Reading an antibody interface with a bacterial cupin

The starting design is an antibody Fv whose heavy chain (HC) and light chain (LC) sit across a largely loop-covered face of a bacterial cupin. All structures and binding effects here are computed estimates that have not been tested experimentally.

Target: MGRTHQPGQSEFKATLPENIDWKPFPAFPSSVRLAVVVGQPAEAAPYVIRVKVPSGVKLMPHSHPEDRVYTVISGIFYIGLGDQFDGGKLQAYPPGSVIVLPGDTSHFHWAKSGEYVTQVTAIGPLGLEYLDPNDDPRNRGDHRGDRD

Starting design: VH: EVQLQQSGPELVQPGASVKISCKTSGYFVQFLFIHWVKQSHGKSLEWIGGILMYNGKTSYKQSFKDKATLTVDKSSSTAYMELNSLTSEDSAVYYCATYGFAYWGQGTLVTVSA VL: DILLTQSPAILSVSPGERVSFSCRASQSIDYYLHWFQQRINGSPRLLIEYADILASGIPSRFSGSGSGTDFTLTINSVESEDIADYYCQQVKKLPTTFGSGTKLEIK

Numbering runs sequentially along each chain. Binder residues always carry HC or LC, and unprefixed residues belong to the target.

The first HC binding loop lies on a mostly nonpolar patch that includes Phe25, Pro26, Val36, Pro41 and Leu126. HC His35 hydrogen-bonds to the backbone of Arg138, while HC Asn55 and HC Lys57 engage Glu129. The LC faces a more polar stretch containing Arg140, Arg144 and Arg147. Each design is made from the best design so far, initially this one, and compared with it.

The first design combines HC Y99M and LC Y31Q. HC Tyr99 rests on Pro26, and LC Tyr31 lies against Arg144 and Arg147. The model says the pair weakens the interface. HC Met99 still reaches Pro26, but LC Gln31 only grazes Arg144. LC Tyr50 gains a hydrogen bond to the His143 backbone, while the HC Asn55 bond to Glu129 and the LC Asp52 salt bridge to Arg147 disappear. Losing either ring could be responsible.

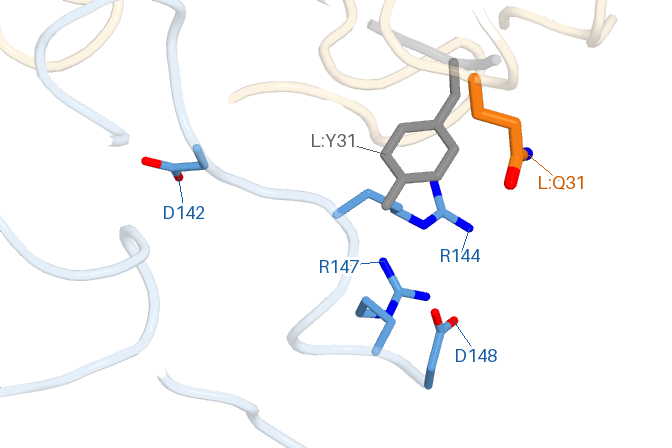
LC Y31Q near Arg144 and Arg147, with the old side chain gray, the new one orange and target residues blue. Dashes in these pictures mark polar contacts in a single prediction; the text counts only contacts that most of the models share.

HC Y99I changes only the tyrosine on Pro26. Provided this mutation is present, the binder's hold is expected to loosen. The model cannot place the variant reliably, so its contacts are unknown. A branched side chain plausibly covers proline less well than a flat aromatic ring.

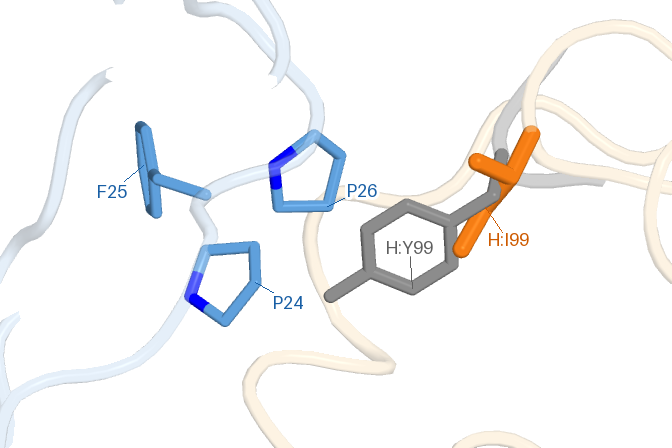
HC Y99I beside Pro24, Phe25 and Pro26.

HC Y99E replaces the same ring on Pro26 with a carboxylate. With this mutation, predicted affinity falls sharply. No dependable structure emerges, but the likely cost is stripping water from a charge beside a nonpolar surface, on top of losing the ring.

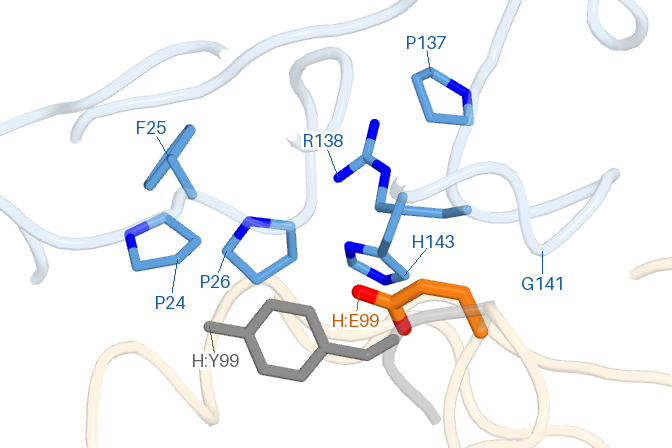
HC Y99E with Phe25, Pro26 and Arg138.

Next come HC Y27H and HC F28L. HC Tyr27 touches Lys23, while HC Phe28 spreads over Lys23, Pro24, Phe25, Pro26, Leu34 and Val36. The prediction flags this pair as probably looser than the best design so far. HC His27 keeps Lys23, but HC Leu28 retains only Phe25 and Val36. The smaller footprint is a reasonable explanation, though the histidine may also contribute.

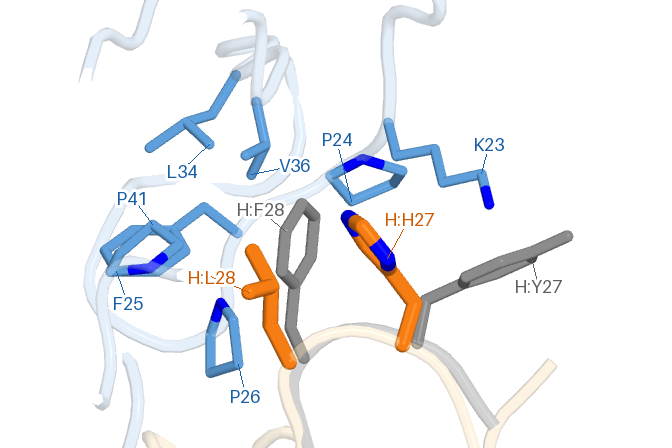
HC Y27H and HC F28L with Lys23, Phe25, Pro26 and Val36.

LC Y32A removes a ring that both leans on Arg140 and hydrogen-bonds to it. Against this target, the variant is predicted to be about as good a binder as the best design so far, and it is not adopted. LC Ala32 makes no lasting target contact. The tyrosine apparently adds little net benefit, perhaps because water can serve Arg140 equally well.

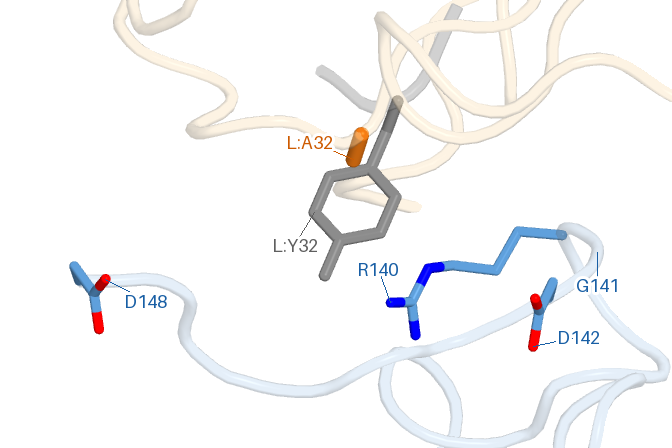
LC Y32A near Arg140, Gly141 and Asp142.

HC Y99D comes with LC L94S. HC Tyr99 covers Pro26, and LC Leu94 touches Asn139 while its backbone hydrogen-bonds to Asn134. The model says these mutations greatly weaken the interface, and it leaves their contacts unresolved. The result echoes the earlier acid at HC position 99, although the serine's share is unknown.

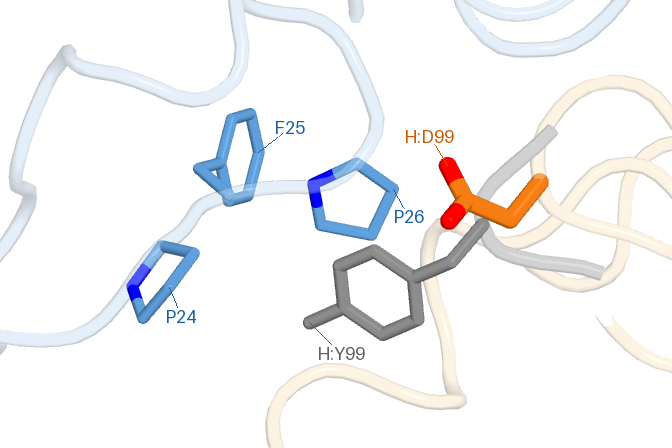
HC Y99D beside Pro24, Phe25 and Pro26.

HC F28E and LC L94I alter the ring spanning Phe25, Leu34 and their neighbors, and the leucine on Asn139. Provided both are present, the hold is predicted to loosen considerably. There is no trustworthy geometry to inspect. Putting a charge on a hydrophobic patch seems more disruptive than exchanging leucine for its isomer, but neither change is tested alone.

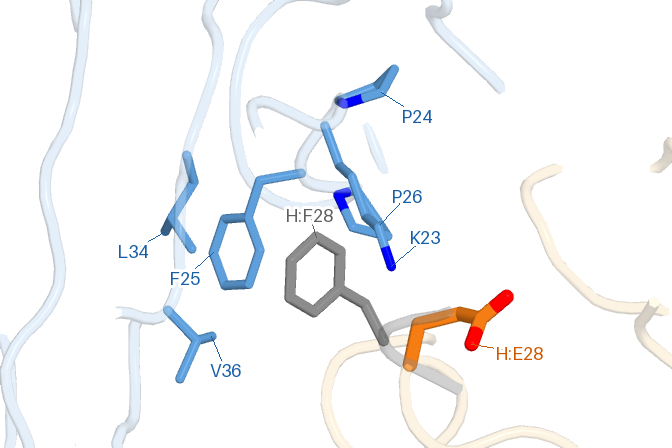
HC F28E with Phe25, Pro26, Leu34 and Val36.

HC Y54H is paired with LC D52Y. HC Tyr54 lies on Gly127, and LC Asp52 forms the salt bridge to Arg147. With these mutations, computed affinity drops steeply, and the binder's placement becomes uncertain. Tyrosine cannot supply the negative charge that suits arginine, which may explain part of the loss.

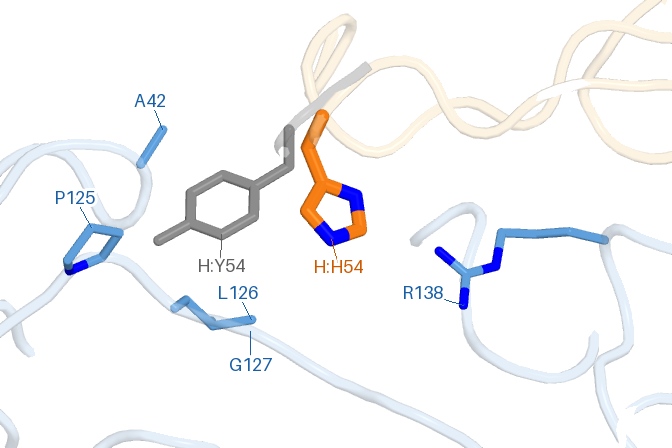
HC Y54H near Ala42, Pro125 and Gly127.

HC F31L accompanies LC D52F. HC Phe31 nestles among Phe25, Pro26, Pro41, Ala42 and Leu126, while LC Asp52 pairs with Arg147. The model flags this design as probably much looser, without settling on an arrangement. Reduced nonpolar coverage and removal of the charge are both plausible causes.

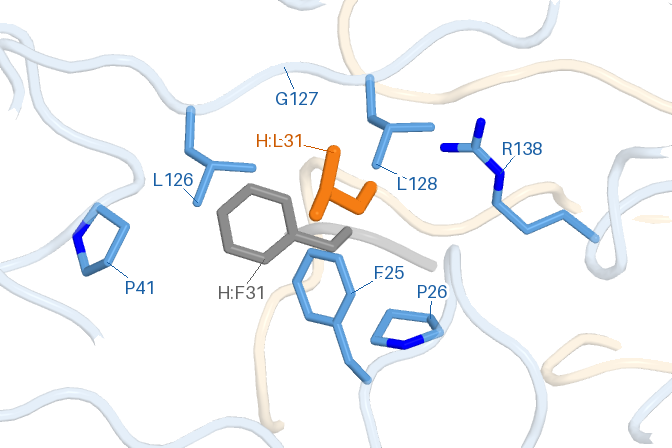
HC F31L with Phe25, Pro26, Pro41 and Leu126.

HC F31V and HC L32D change neighbors that both touch Pro26, the phenylalanine also reaching Pro41 and Leu126. The variant is predicted to be a far worse binder than the best design so far. Its contacts cannot be read reliably. Valine may leave space unfilled, and aspartate may bring an unpartnered charge to the patch.

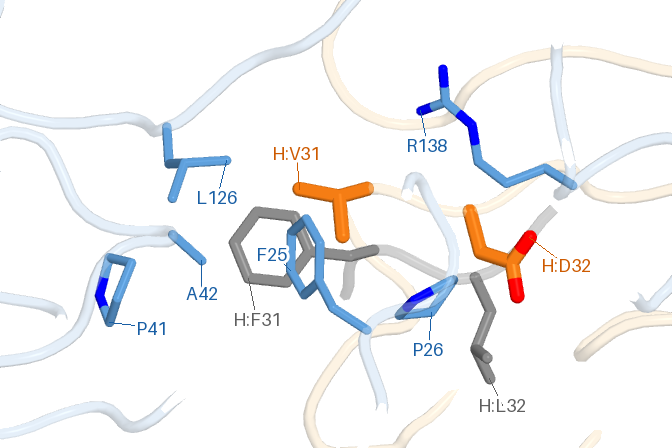
HC F31V and HC L32D with Phe25, Pro26 and Leu126.

HC F31D and LC H34E introduce acids in place of the ring between Phe25 and Leu126 and a histidine that just brushes Arg140. The model says the interface weakens severely and offers no clear binding geometry. Glutamate near arginine might look attractive, but any benefit could be outweighed by an aspartate in hydrophobic surroundings.

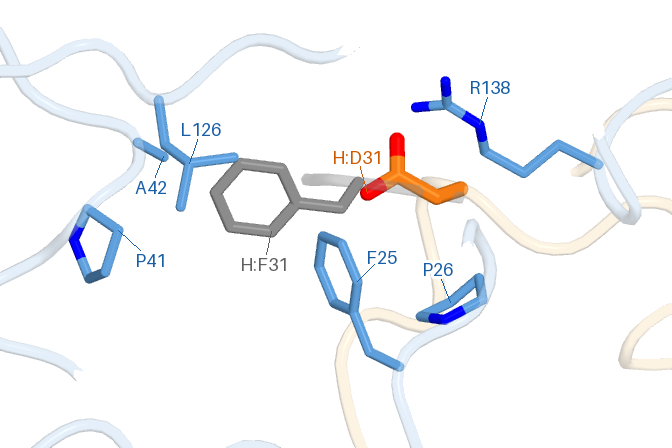
HC F31D with Phe25, Pro41, Ala42 and Leu126.

HC L52I and LC Y31D both concern arginine contacts: HC Leu52 meets Arg138, and LC Tyr31 meets Arg144 and Arg147. Provided the pair is present, the modelled hold becomes much looser. The new contacts are uncertain. Arginine offers a flat face as well as a charge, so a short acid may replace tyrosine poorly, though the isoleucine's branching could also matter.

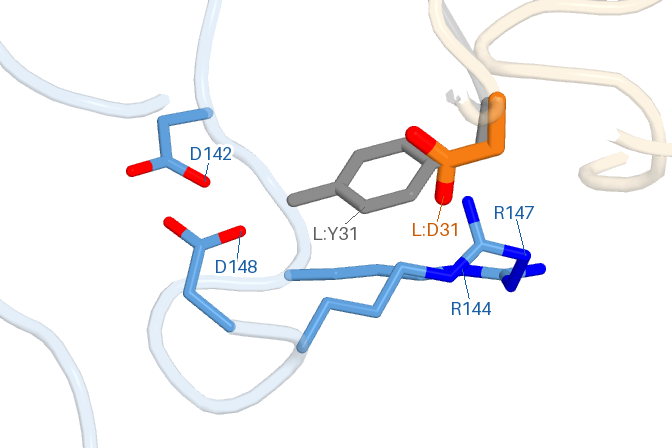
LC Y31D, overlaid on the earlier design's pose, near Arg144 and Arg147.

HC F28W and HC F33Y enlarge two rings, the first lying across Phe25, Leu34 and Val36 and the second against Arg138. With both, predicted affinity falls a long way. No reliable structure explains why. One or both sites may lack room for extra atoms, even when the side chain stays aromatic.

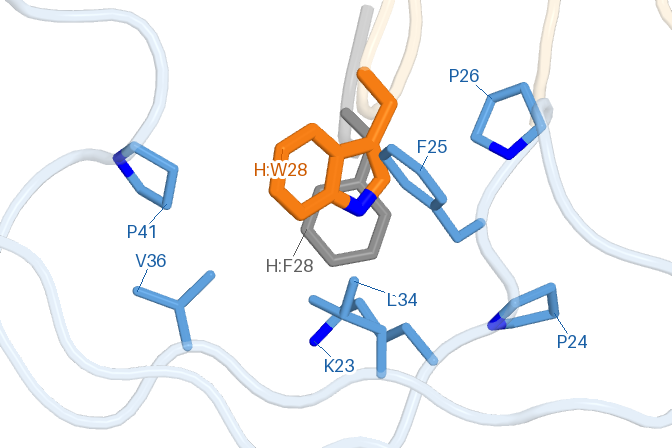
HC F28W with Lys23, Phe25, Leu34 and Val36.

HC Y54L exchanges the tyrosine on Gly127 for a smaller, aliphatic residue. The prediction flags it as probably tighter, and it becomes the best design so far, so the mutation is carried forward. HC Leu54 now sits against Ala42, and the framework residue HC Lys74 gains a hydrogen bond to the Ala42 backbone, although HC Asn55 loses its bond to Glu129. Leucine seems to fit this small nonpolar surface better.

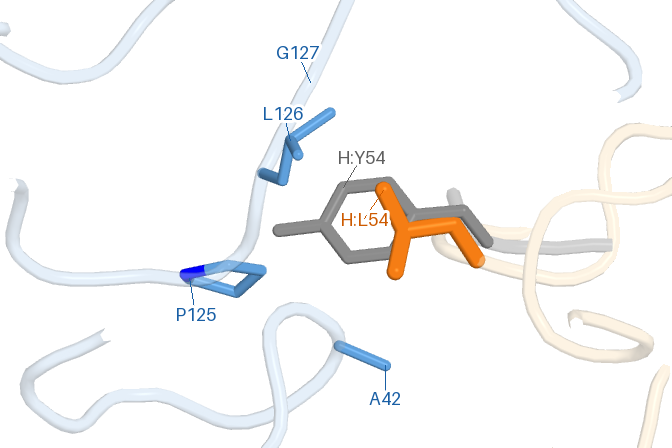
HC Y54L with Ala42, Pro125, Leu126 and Gly127.

HC F31Y adds a hydroxyl to the ring among Phe25, Pro26, Pro41, Ala42 and Leu126. The variant is predicted to bind about as well as the best design so far, and phenylalanine stays. HC Tyr31 keeps most of the packing and hydrogen-bonds to the backbones of Pro41, Ala42 and Leu126, while its own backbone bonds to Arg138. However, HC Lys74 lets go of Ala42. That loss and the cost of burying a hydroxyl may cancel the gains.

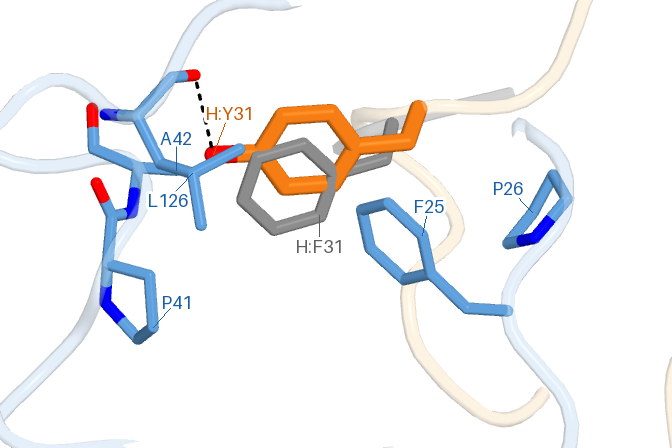
HC F31Y with Phe25, Pro41, Ala42 and Leu126.

HC F31P replaces that same phenylalanine, and HC L52F enlarges a leucine that now only skims Arg138. The model says the pair weakens the interface greatly, leaving the binder's position in doubt. Proline removes the aromatic surface and may distort the loop, while the added phenylalanine might crowd its neighbors.

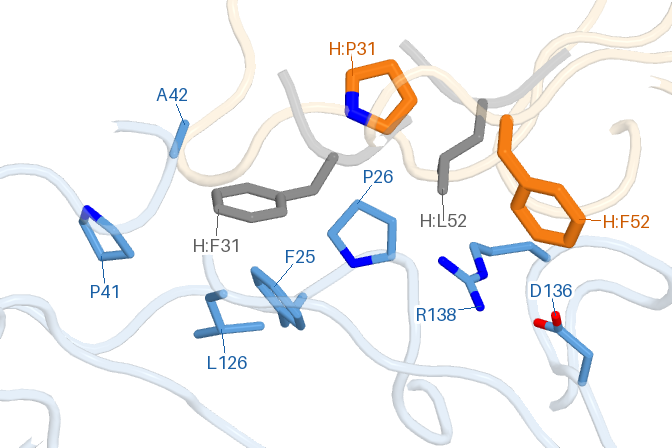
HC F31P and HC L52F, overlaid on the earlier design's pose, with Phe25, Leu126 and Arg138.

HC L32A and LC Y32P replace the leucine on Pro26 and the tyrosine bonded to Arg140. Provided both are present, the hold is predicted to tighten greatly, and both are kept. HC Ala32 still touches Pro26, while LC Pro32 hardly reaches Arg140. HC Phe31 gives up Pro26 but gains a backbone hydrogen bond to Arg138, and HC Phe33 adds contacts with Asp136 and Asn139. Smaller side chains may let the surrounding loops settle closer, but neither mutation can be credited alone.

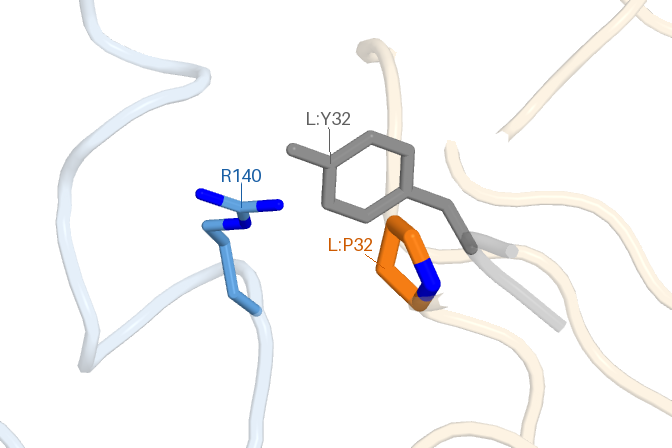
LC Y32P beside Arg140.

The best design overall therefore carries HC L32A, HC Y54L and LC Y32P. It is predicted to bind far better than the start, with a confidently modelled interface.

Final design: VH: EVQLQQSGPELVQPGASVKISCKTSGYFVQFAFIHWVKQSHGKSLEWIGGILMLNGKTSYKQSFKDKATLTVDKSSSTAYMELNSLTSEDSAVYYCATYGFAYWGQGTLVTVSA VL: DILLTQSPAILSVSPGERVSFSCRASQSIDYPLHWFQQRINGSPRLLIEYADILASGIPSRFSGSGSGTDFTLTINSVESEDIADYYCQQVKKLPTTFGSGTKLEIK

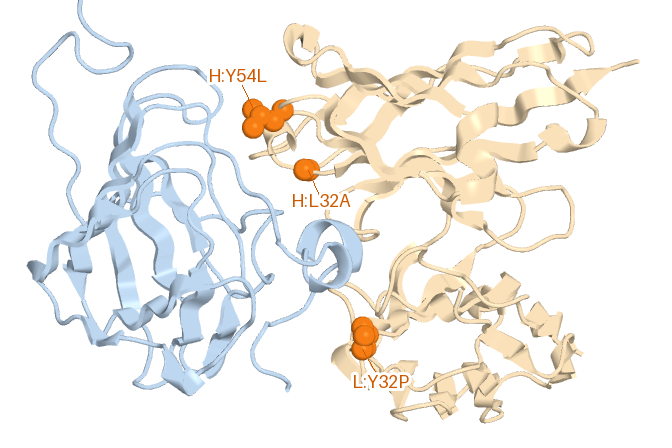
The final complex, with the target pale blue, the binder pale orange and side chains that differ from the start as orange spheres.

On this cupin's nonpolar patch, the predictions favor aromatic rings: phenylalanine at HC 28, phenylalanine or tyrosine at HC 31, and tyrosine at HC 99 against Pro26. They also favor leucine at HC 54, against Ala42 and Pro125, and the combination of alanine at HC 32 with proline at LC 32. On the polar side, the favored design keeps HC Phe33 and HC His35 at Arg138, HC Lys57 at Glu129, and LC Tyr31 and LC Asp52 at Arg147, although none of these is tested singly.

The predictions argue against acids on the nonpolar patch and against trading its central rings for aliphatic side chains. More tentatively, since the evidence comes from paired mutations, they discourage enlarging HC Phe28 and HC Phe33 together or removing the charge opposite Arg147. Overall, they appear to reward a close fit more than additional hydrogen bonds.